# A nanobody against a YbaB/EbfC family protein

The binder covers a strand of the target and the helical surface beside it, a patch that mixes glutamates with hydrophobic and amide side chains. The target is a YbaB/EbfC family nucleoid-associated protein from the bacterial candidate phyla. All structures and binding outcomes here are predicted, not measured.

Target: MFDKIKDLYHLKKQASALQKELSETIIEVTSPDDLIKVEMSCDQKVKSIHIDASYLDPSRQENLELQLKNVLASALSQSQQVAANKMKEMGGLEGLMGGM

Starting nanobody: QVQLVESGGGSVQAGGSLRLSCAASGSISSFNSVGWFRQAPGKEREGVAALNVRDGRTYYADSVKGRFTVSLDNAKNTVYLQMNSLKPEDTALYYCAAILRNVRTRNPWIGYVYWGQGTQVTVSA

In silico complex, binder last:
């Protein structure tokens, strides 16, 4: 029973280290034309968005919105894959996964 | 679509050697890194060895340092894991995995999103 309290403390330290590692792992996704670039950390925080000035033409608004949506969705999907795979390496610790 | 195929697993007595291969369907130059991971029944999957494709740097888990060597053959588009002085504790399912070039990390064990199906290594006492 008291061994589980020490195990919980150890698990909390592992979760904190995992969060730090994920926050330091960056996914970079660009649109096919290289004019839109998003960086997202694997703890799912957007770090930067770059949009080339050529997209600031009002006639290109609809294309900009579509491409940005696609780039963000790709970055989010890849960041989730990285996090999920790292959690599988940790043997699927349920308390740790639930705290994330 | 990137596909990774492991081969070279098998059964061996303690003290023996095995060489695992990881063949990639696409060019290895599209990766940042290739790594070897293992998972024994009831245990967490753990990183074993990794190779940064760009600069050739290698990384090893403490439990395998001096016994395992990861290497790349560019002509064959294949990454190898030479496993020497095998111990019963090395018994596991071994996976090859890759980090794409668009991922940046300083931790050699994180960022892997493409995985092979695994090859079994069994080391008997």
């Amino acid at each position: 029973m008291f061994d589980k309290i020490k195990d919980l403390y150890h698990l909390k330290k592992q979760a904190s280290a995992l969060q730090k590692e994920l926050s330091e792992t960056i996914i970079e996704v660009t649109s096919p034309d290289d004019l839109i670039k998003v960086e997202m950390s694997c703890d799912q925080k957007v770090k930067s968005i770059h949009i080339d000035a050529s997209y600031l033409d009002p006639s290109r608004q609809e294309n900009l919105e579509l491409q940005l949506k696609n780039v963000l969705a790709s970055a989010l999907s890849q960041s989730q894959q990285v996090a999920a795979n790292k959690m599988k390496e940790m043997g699927g610790l349920e308390g740790l996964m639930g705290g994330m | 679509q990137v596909q990774l195929v492991e081969s070279g697993g098998g059964s061996v007595q303690a003290g023996g050697s095995l060489r695992l291969s990881c063949a990639a369907s696409g060019s290895i130059s599209s990766f940042n890194s290739v790594g070897w991971f293992r998972q024994a029944p009831g245990k967490e999957r753990e990183g074993v060895a990794a190779l940064n494709v760009r600069d050739g740097r290698t990384y090893y888990a403490d439990s395998v340092k001096g016994r395992f060597t990861v290497s790349l053959d560019n002509a064959k588009n294949t990454v190898y894991l030479q496993m020497n002085s095998l111990k019963p504790e090395d018994t596991a399912l071994y996976y090859c995995a890759a980090i794409l070039r668009n991922v940046r990390t300083r931790n050699p064990w994180i960022g892997y999103v493409y995985w092979g199906q695994g090859t079994q290594v069994t080391v008997s006492a």

Numbering is sequential along each chain, not by an antibody scheme. Residues 100 to 113 lie in the binder's CDR3 loop, and the partners named for them belong to the target. Each mutant is built on, and compared with, the best design so far, called the reference.

## 1. Positions 102 and 113

Threonine goes in place of Asn102, which hydrogen-bonds to Glu28 and Gln78, and isoleucine in place of Val113, which rests on Gln81 and Val82. The predicted outcome is a large improvement, and this mutant becomes the reference.

Thr102 keeps the backbone pairing with Glu28 but loses the Gln78 bond. Ile113 also reaches Gln78, and the binder's framework Arg45 engages target Asn85 and Lys88. Fuller helix coverage may help, though neither substitution is tested alone.

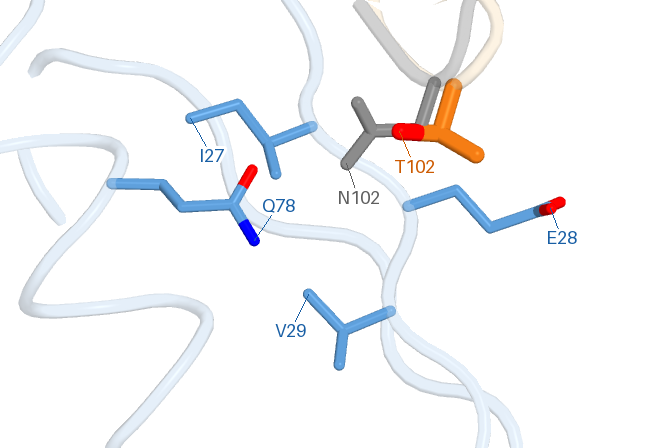
Threonine in place of Asn102 near Glu28 and Gln78, with the old side chain gray, the new orange and target residues blue. The close-ups each come from a single predicted structure, whose polar contacts are dashed; the discussion ignores those that don't recur across predictions.

## 2. Positions 100, 111 and 112

This mutant has tryptophan in place of Leu100 and isoleucine in place of both Gly111 and Tyr112. Leu100 grazes Gln78, Gly111 grazes Val82, and Tyr112's backbone bonds to Asn85. Together they sharply impair predicted binding.

No reliable pose emerges. Added bulk at 100 and 111 may crowd the helix.

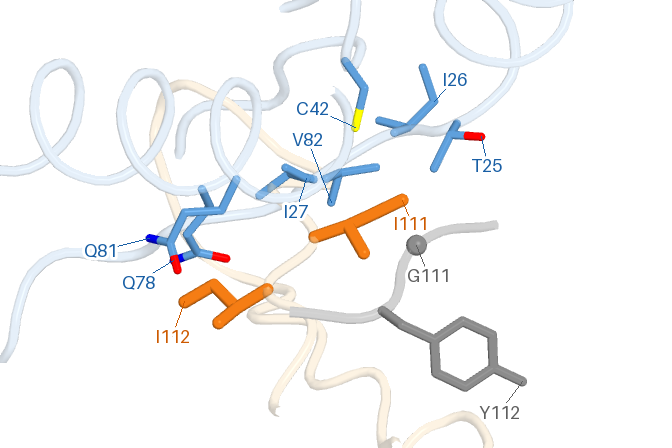
Isoleucines at 111 and 112, overlaid on the reference pose near Gln78, Gln81 and Val82.

## 3. Positions 110 and 113

Proline goes in place of Ile110, which lies against Glu21, Leu22 and Lys86, and valine in place of Ile113, which covers Gln78, Gln81 and Val82. The modelled interface is plausibly much less stable.

Both replacements only brush the target, the pose shifts, and framework contacts with target Glu89 disappear. The smaller side chains probably leave the helices poorly covered.

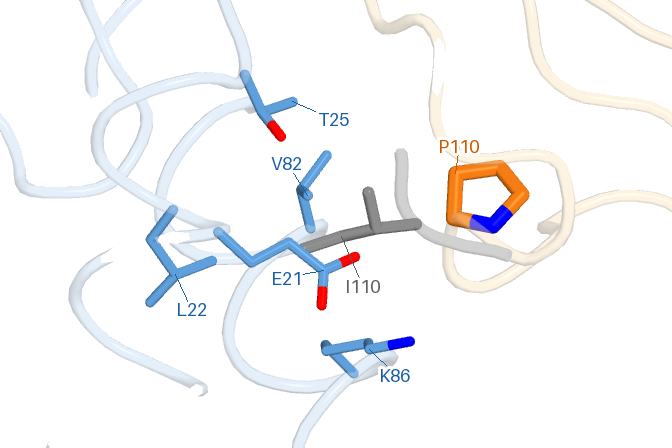
Proline in place of Ile110 near Glu21, Val82 and Lys86.

## 4. Positions 102, 105 and 107

Here serine is in place of Thr102, isoleucine in place of Thr105 and arginine in place of Asn107. The originals hydrogen-bond to Glu28, Thr25 and Glu21, respectively. In the model, the binder appears far worse at binding.

The complex cannot be placed with confidence. Arginine could in principle pair with Glu21, but charge matching evidently does not rescue this combination.

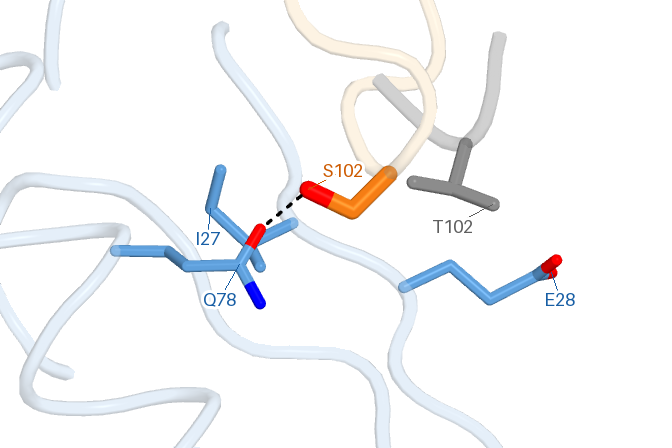
Serine in place of Thr102 near Ile27, Glu28 and Gln78.

## 5. Positions 102, 103 and 112

Valine goes in place of Thr102, serine in place of Val103 and glycine in place of Tyr112. The originals pair with Glu28, skim Thr25 through Ile27, and bond to Asn85, respectively. Per the model, recognition probably suffers badly.

No dependable pose remains. Glycine may loosen the loop, while serine offers Ile27 little hydrophobic surface.

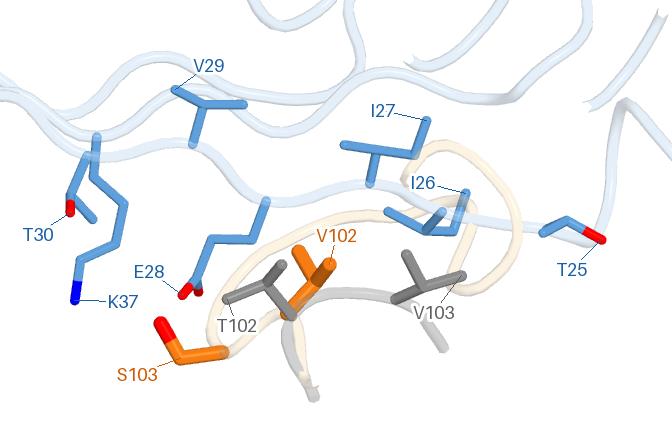
Valine at 102 and serine at 103, overlaid on the reference pose beside Thr25 through Thr30.

## 6. Position 103

Isoleucine goes in place of Val103, which only skims Thr25, Ile26 and Ile27. This makes predicted binding stronger, and the mutant becomes the reference.

Ile103 settles against Ile27. One extra carbon likely closes a hydrophobic gap while preserving the beta-branching that suits an extended backbone.

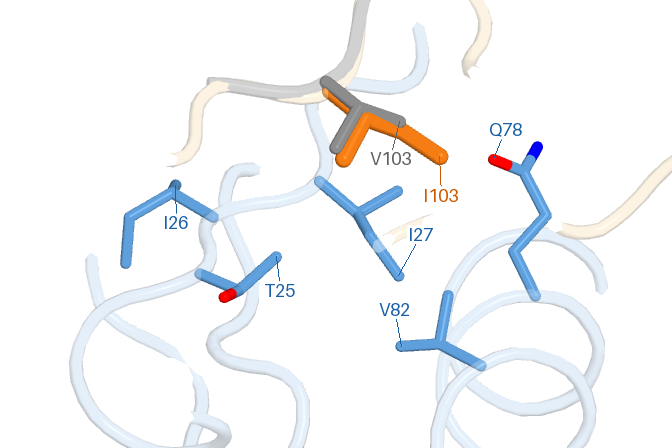
Isoleucine in place of Val103 near Thr25, Ile26 and Ile27.

## 7. Positions 104 and 105

Tyrosine goes in place of Arg104, which pairs with Ile26's backbone and forms a salt bridge to Glu39. Serine goes in place of Thr105, which rests on Thr25. The computed result is a steep decline.

Tyr104 keeps the pairing and hydrogen-bonds to Glu39, Ser105 bonds to Thr25, and Ile110 leaves Leu22. Losing the charge pair is a plausible cause, though serine may contribute.

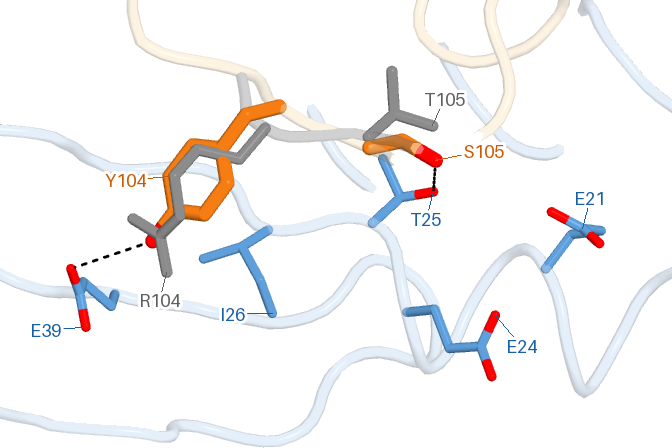
Tyrosine at 104 and serine at 105 near Thr25, Ile26 and Glu39.

## 8. Positions 105 and 106

Proline goes in place of both Thr105, on Thr25, and Arg106, which has no consistent partner. The pair leaves predicted binding about the same, and the reference stands.

Pro106 lies against Glu24 and Thr25, while Pro105 makes only glancing contact. Ile110 gains Val82, but packing loosens at 102, 103 and 107, so gains and losses may cancel.

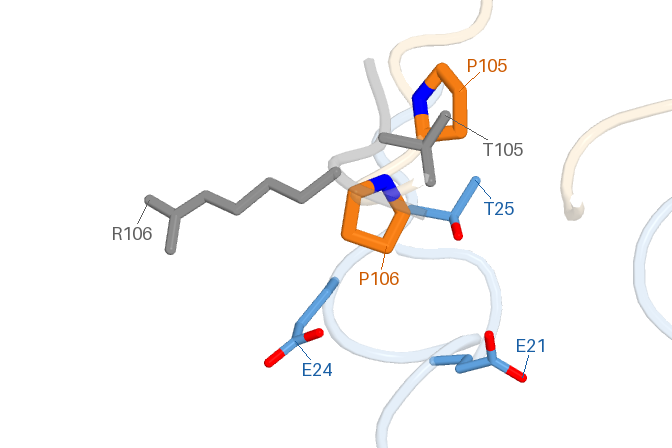
Prolines at 105 and 106 near Glu21, Glu24 and Thr25.

## 9. Positions 107, 110 and 112

This mutant has glutamine in place of Asn107, phenylalanine in place of Ile110 and aspartate in place of Tyr112. The originals bond to Glu21, lie against Glu21, Leu22 and Lys86, and bond to Asn85, respectively. The predicted interface is plausibly far less stable.

The model finds no convincing pose. An aromatic ring may fit poorly between the helices, and aspartate adds negative charge near an acidic surface.

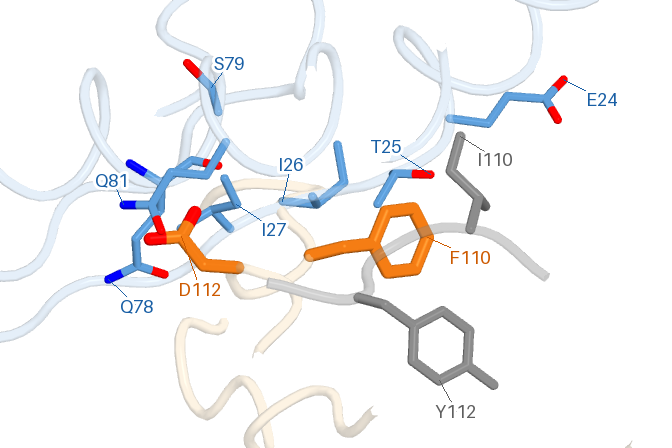
Phenylalanine at 110 and aspartate at 112, overlaid on the reference pose near Thr25, Gln78 and Gln81.

## 10. Position 105

Proline alone goes in place of Thr105, which rests on Thr25. In the model, this appears to leave a much poorer binder.

The pose becomes uncertain. Since mutant 8 tolerates the same proline, Pro106 seems to compensate, perhaps by shaping the turn or supplying its own contacts.

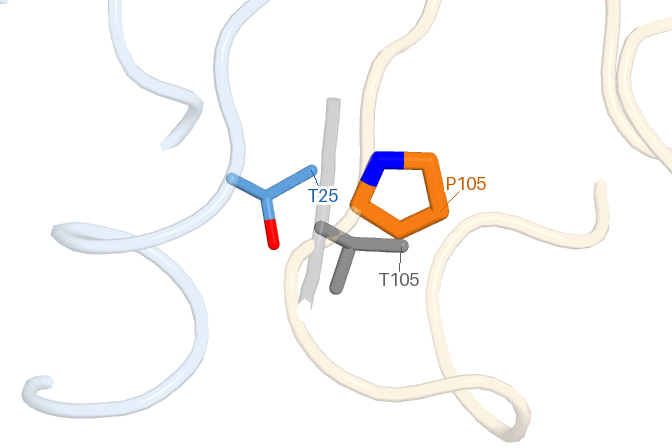
Proline in place of Thr105 beside Thr25.

## 11. Positions 100, 103 and 112

Tyrosine goes in place of Leu100, lysine in place of Ile103 and proline in place of Tyr112. The originals graze Gln78, rest on Ile27 and bond to Asn85, respectively. Per the model, recognition is probably severely impaired.

No trustworthy pose results. Lysine brings charge to a hydrophobic contact, and proline restricts a backbone that meets the target.

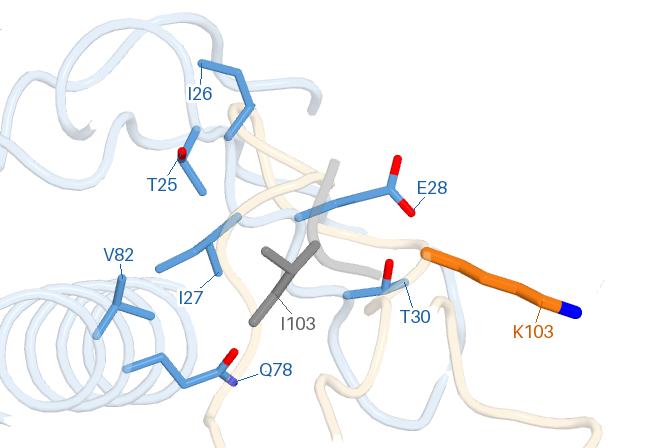
Lysine in place of Ile103, overlaid on the reference pose near Ile27, Gln78 and Val82.

## 12. Positions 100, 103 and 111

Here isoleucine is in place of Leu100, tyrosine in place of Ile103 and glutamate in place of Gly111. The originals graze Gln78, rest on Ile27 and graze Val82, respectively. The combination makes predicted binding far weaker.

Placement is unreliable, possibly because the larger residues at 103 and 111 lack room.

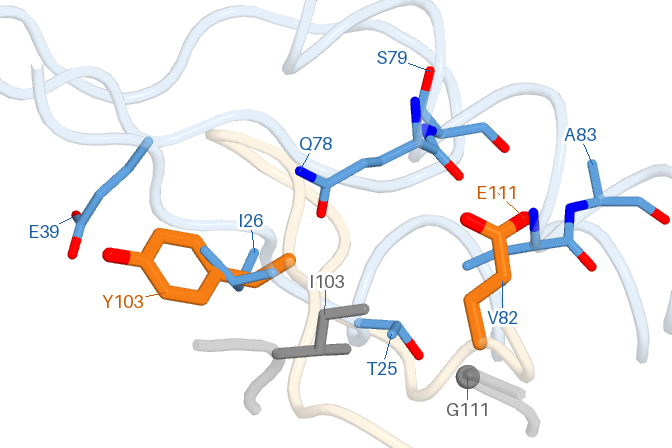
Tyrosine at 103 and glutamate at 111, overlaid on the reference pose near Thr25, Ile26 and Val82.

## 13. Positions 110 and 112

Valine goes in place of Ile110, which contacts Glu21, Leu22 and Lys86, and glutamine in place of Tyr112, whose backbone bonds to Asn85. The predicted outcome is a major decline.

No confident pose survives. Valine may be too short, or tyrosine's ring may support the loop; the contacts cannot distinguish these.

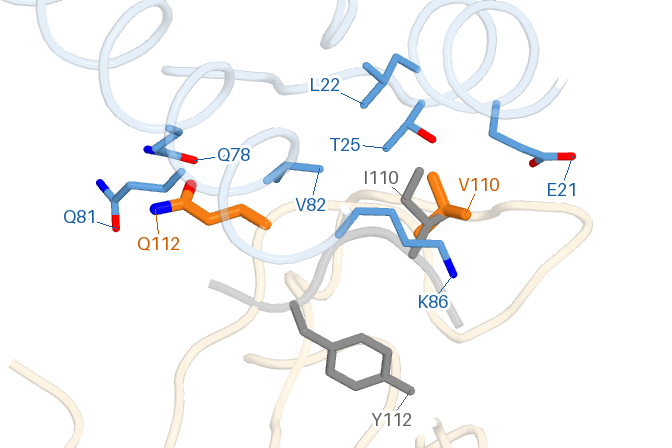
Valine at 110 and glutamine at 112, overlaid on the reference pose near Leu22, Val82 and Lys86.

## 14. Positions 100 and 102

Isoleucine goes in place of Leu100, which grazes Gln78, and valine in place of Thr102, which pairs with Glu28. These strongly impair modelled binding.

Ile100 gains Ile27 and Gln78, but the pose shifts and Arg101 takes over the Glu28 pairing. Framework contacts with target Asn85 and Glu89 vanish, suggesting that the slipped strand alignment costs more than the new packing returns.

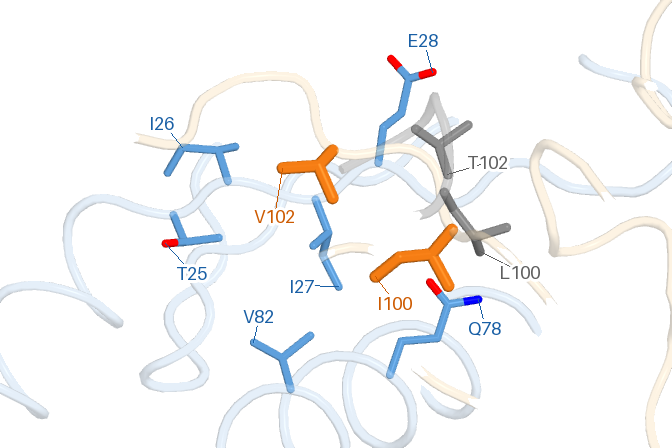
Isoleucine at 100 and valine at 102 near Ile27, Glu28 and Gln78.

## 15. Positions 105 and 111

Aspartate goes in place of Thr105, on Thr25, and leucine in place of Gly111, which grazes Val82. The computed interface is plausibly much less stable.

There is no credible pose. Nearby target glutamates may repel aspartate, and leucine may crowd the helix.

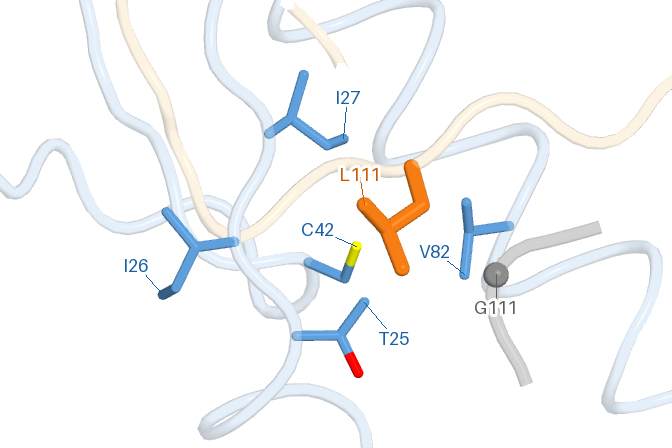
Leucine in place of Gly111, overlaid on the reference pose near Thr25, Ile27 and Val82.

## 16. Positions 102, 105 and 106

Asparagine goes in place of Thr102, which pairs with Glu28, and proline in place of both Thr105, on Thr25, and Arg106, which lacks a steady partner. In the model, the binder appears better at binding, and this mutant becomes the reference.

Asn102 keeps the pairing and adds hydrogen bonds to Glu28's backbone and to Gln78. Pro106 meets Glu24 and Thr25, and Ile110 gains Val82, although Ile103 loses Ile27 and Ile110 loses Leu22. Only position 102 differs from mutant 8, so asparagine's amide likely supplies the gain in this setting.

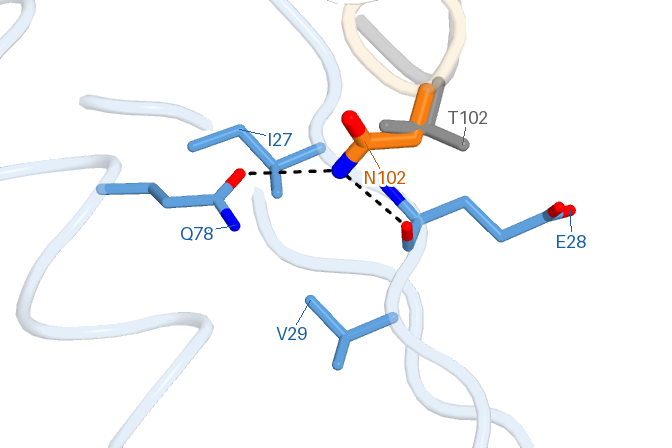
Asparagine in place of Thr102 near Glu28 and Gln78.

## 17. Position 111

Isoleucine goes in place of Gly111, which grazes Val82. Per the model, recognition probably deteriorates sharply.

Ile111 reaches Thr25 and Lys86, but the binder's framework loses contacts with target Glu89 and Met90. A side chain here may wedge the partners apart, consistent with the other replacements of this glycine.

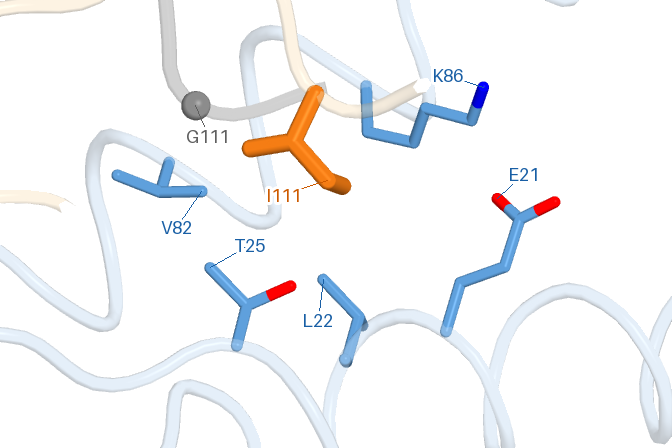
Isoleucine in place of Gly111 near Thr25, Val82 and Lys86.

## What the predictions favor

Mutant 16 is the best overall, with a confident modelled interface and far better predicted binding than the start. It carries Ile103, Pro105, Pro106 and Ile113, with the original Asn102 restored.

Final nanobody: QVQLVESGGGSVQAGGSLRLSCAASGSISSFNSVGWFRQAPGKEREGVAALNVRDGRTYYADSVKGRFTVSLDNAKNTVYLQMNSLKPEDTALYYCAAILRNIRPPNPWIGYIYWGQGTQVTVSA

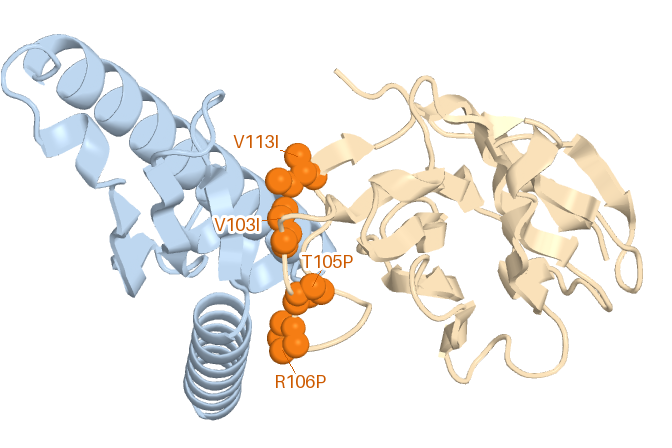
The final complex, with the target pale blue, the binder pale orange and side chains that differ from the start as orange spheres.

Along the target's strand, the predictions favor backbone pairing from binder positions 102 and 104, an amide at 102 reaching Gln78, isoleucine at 103, and arginine at 104 facing Glu39. Beside target Glu24 and Thr25, proline at 105 is tolerated when 106 is also proline.

On the helices, the favored binder has Asn107 bonding to Glu21 and isoleucines at 110 and 113 flanking Val82. Its framework residues Phe37, Glu44, Arg45 and Trp115 hold the target's stretch from Asn85 to Gly91.

The predictions argue against a side chain at 111, a lone proline at 105, and new packing that shifts the strand alignment or displaces the framework. Leu100 and Tyr112 are safest kept, though their replacements appear only alongside other substitutions.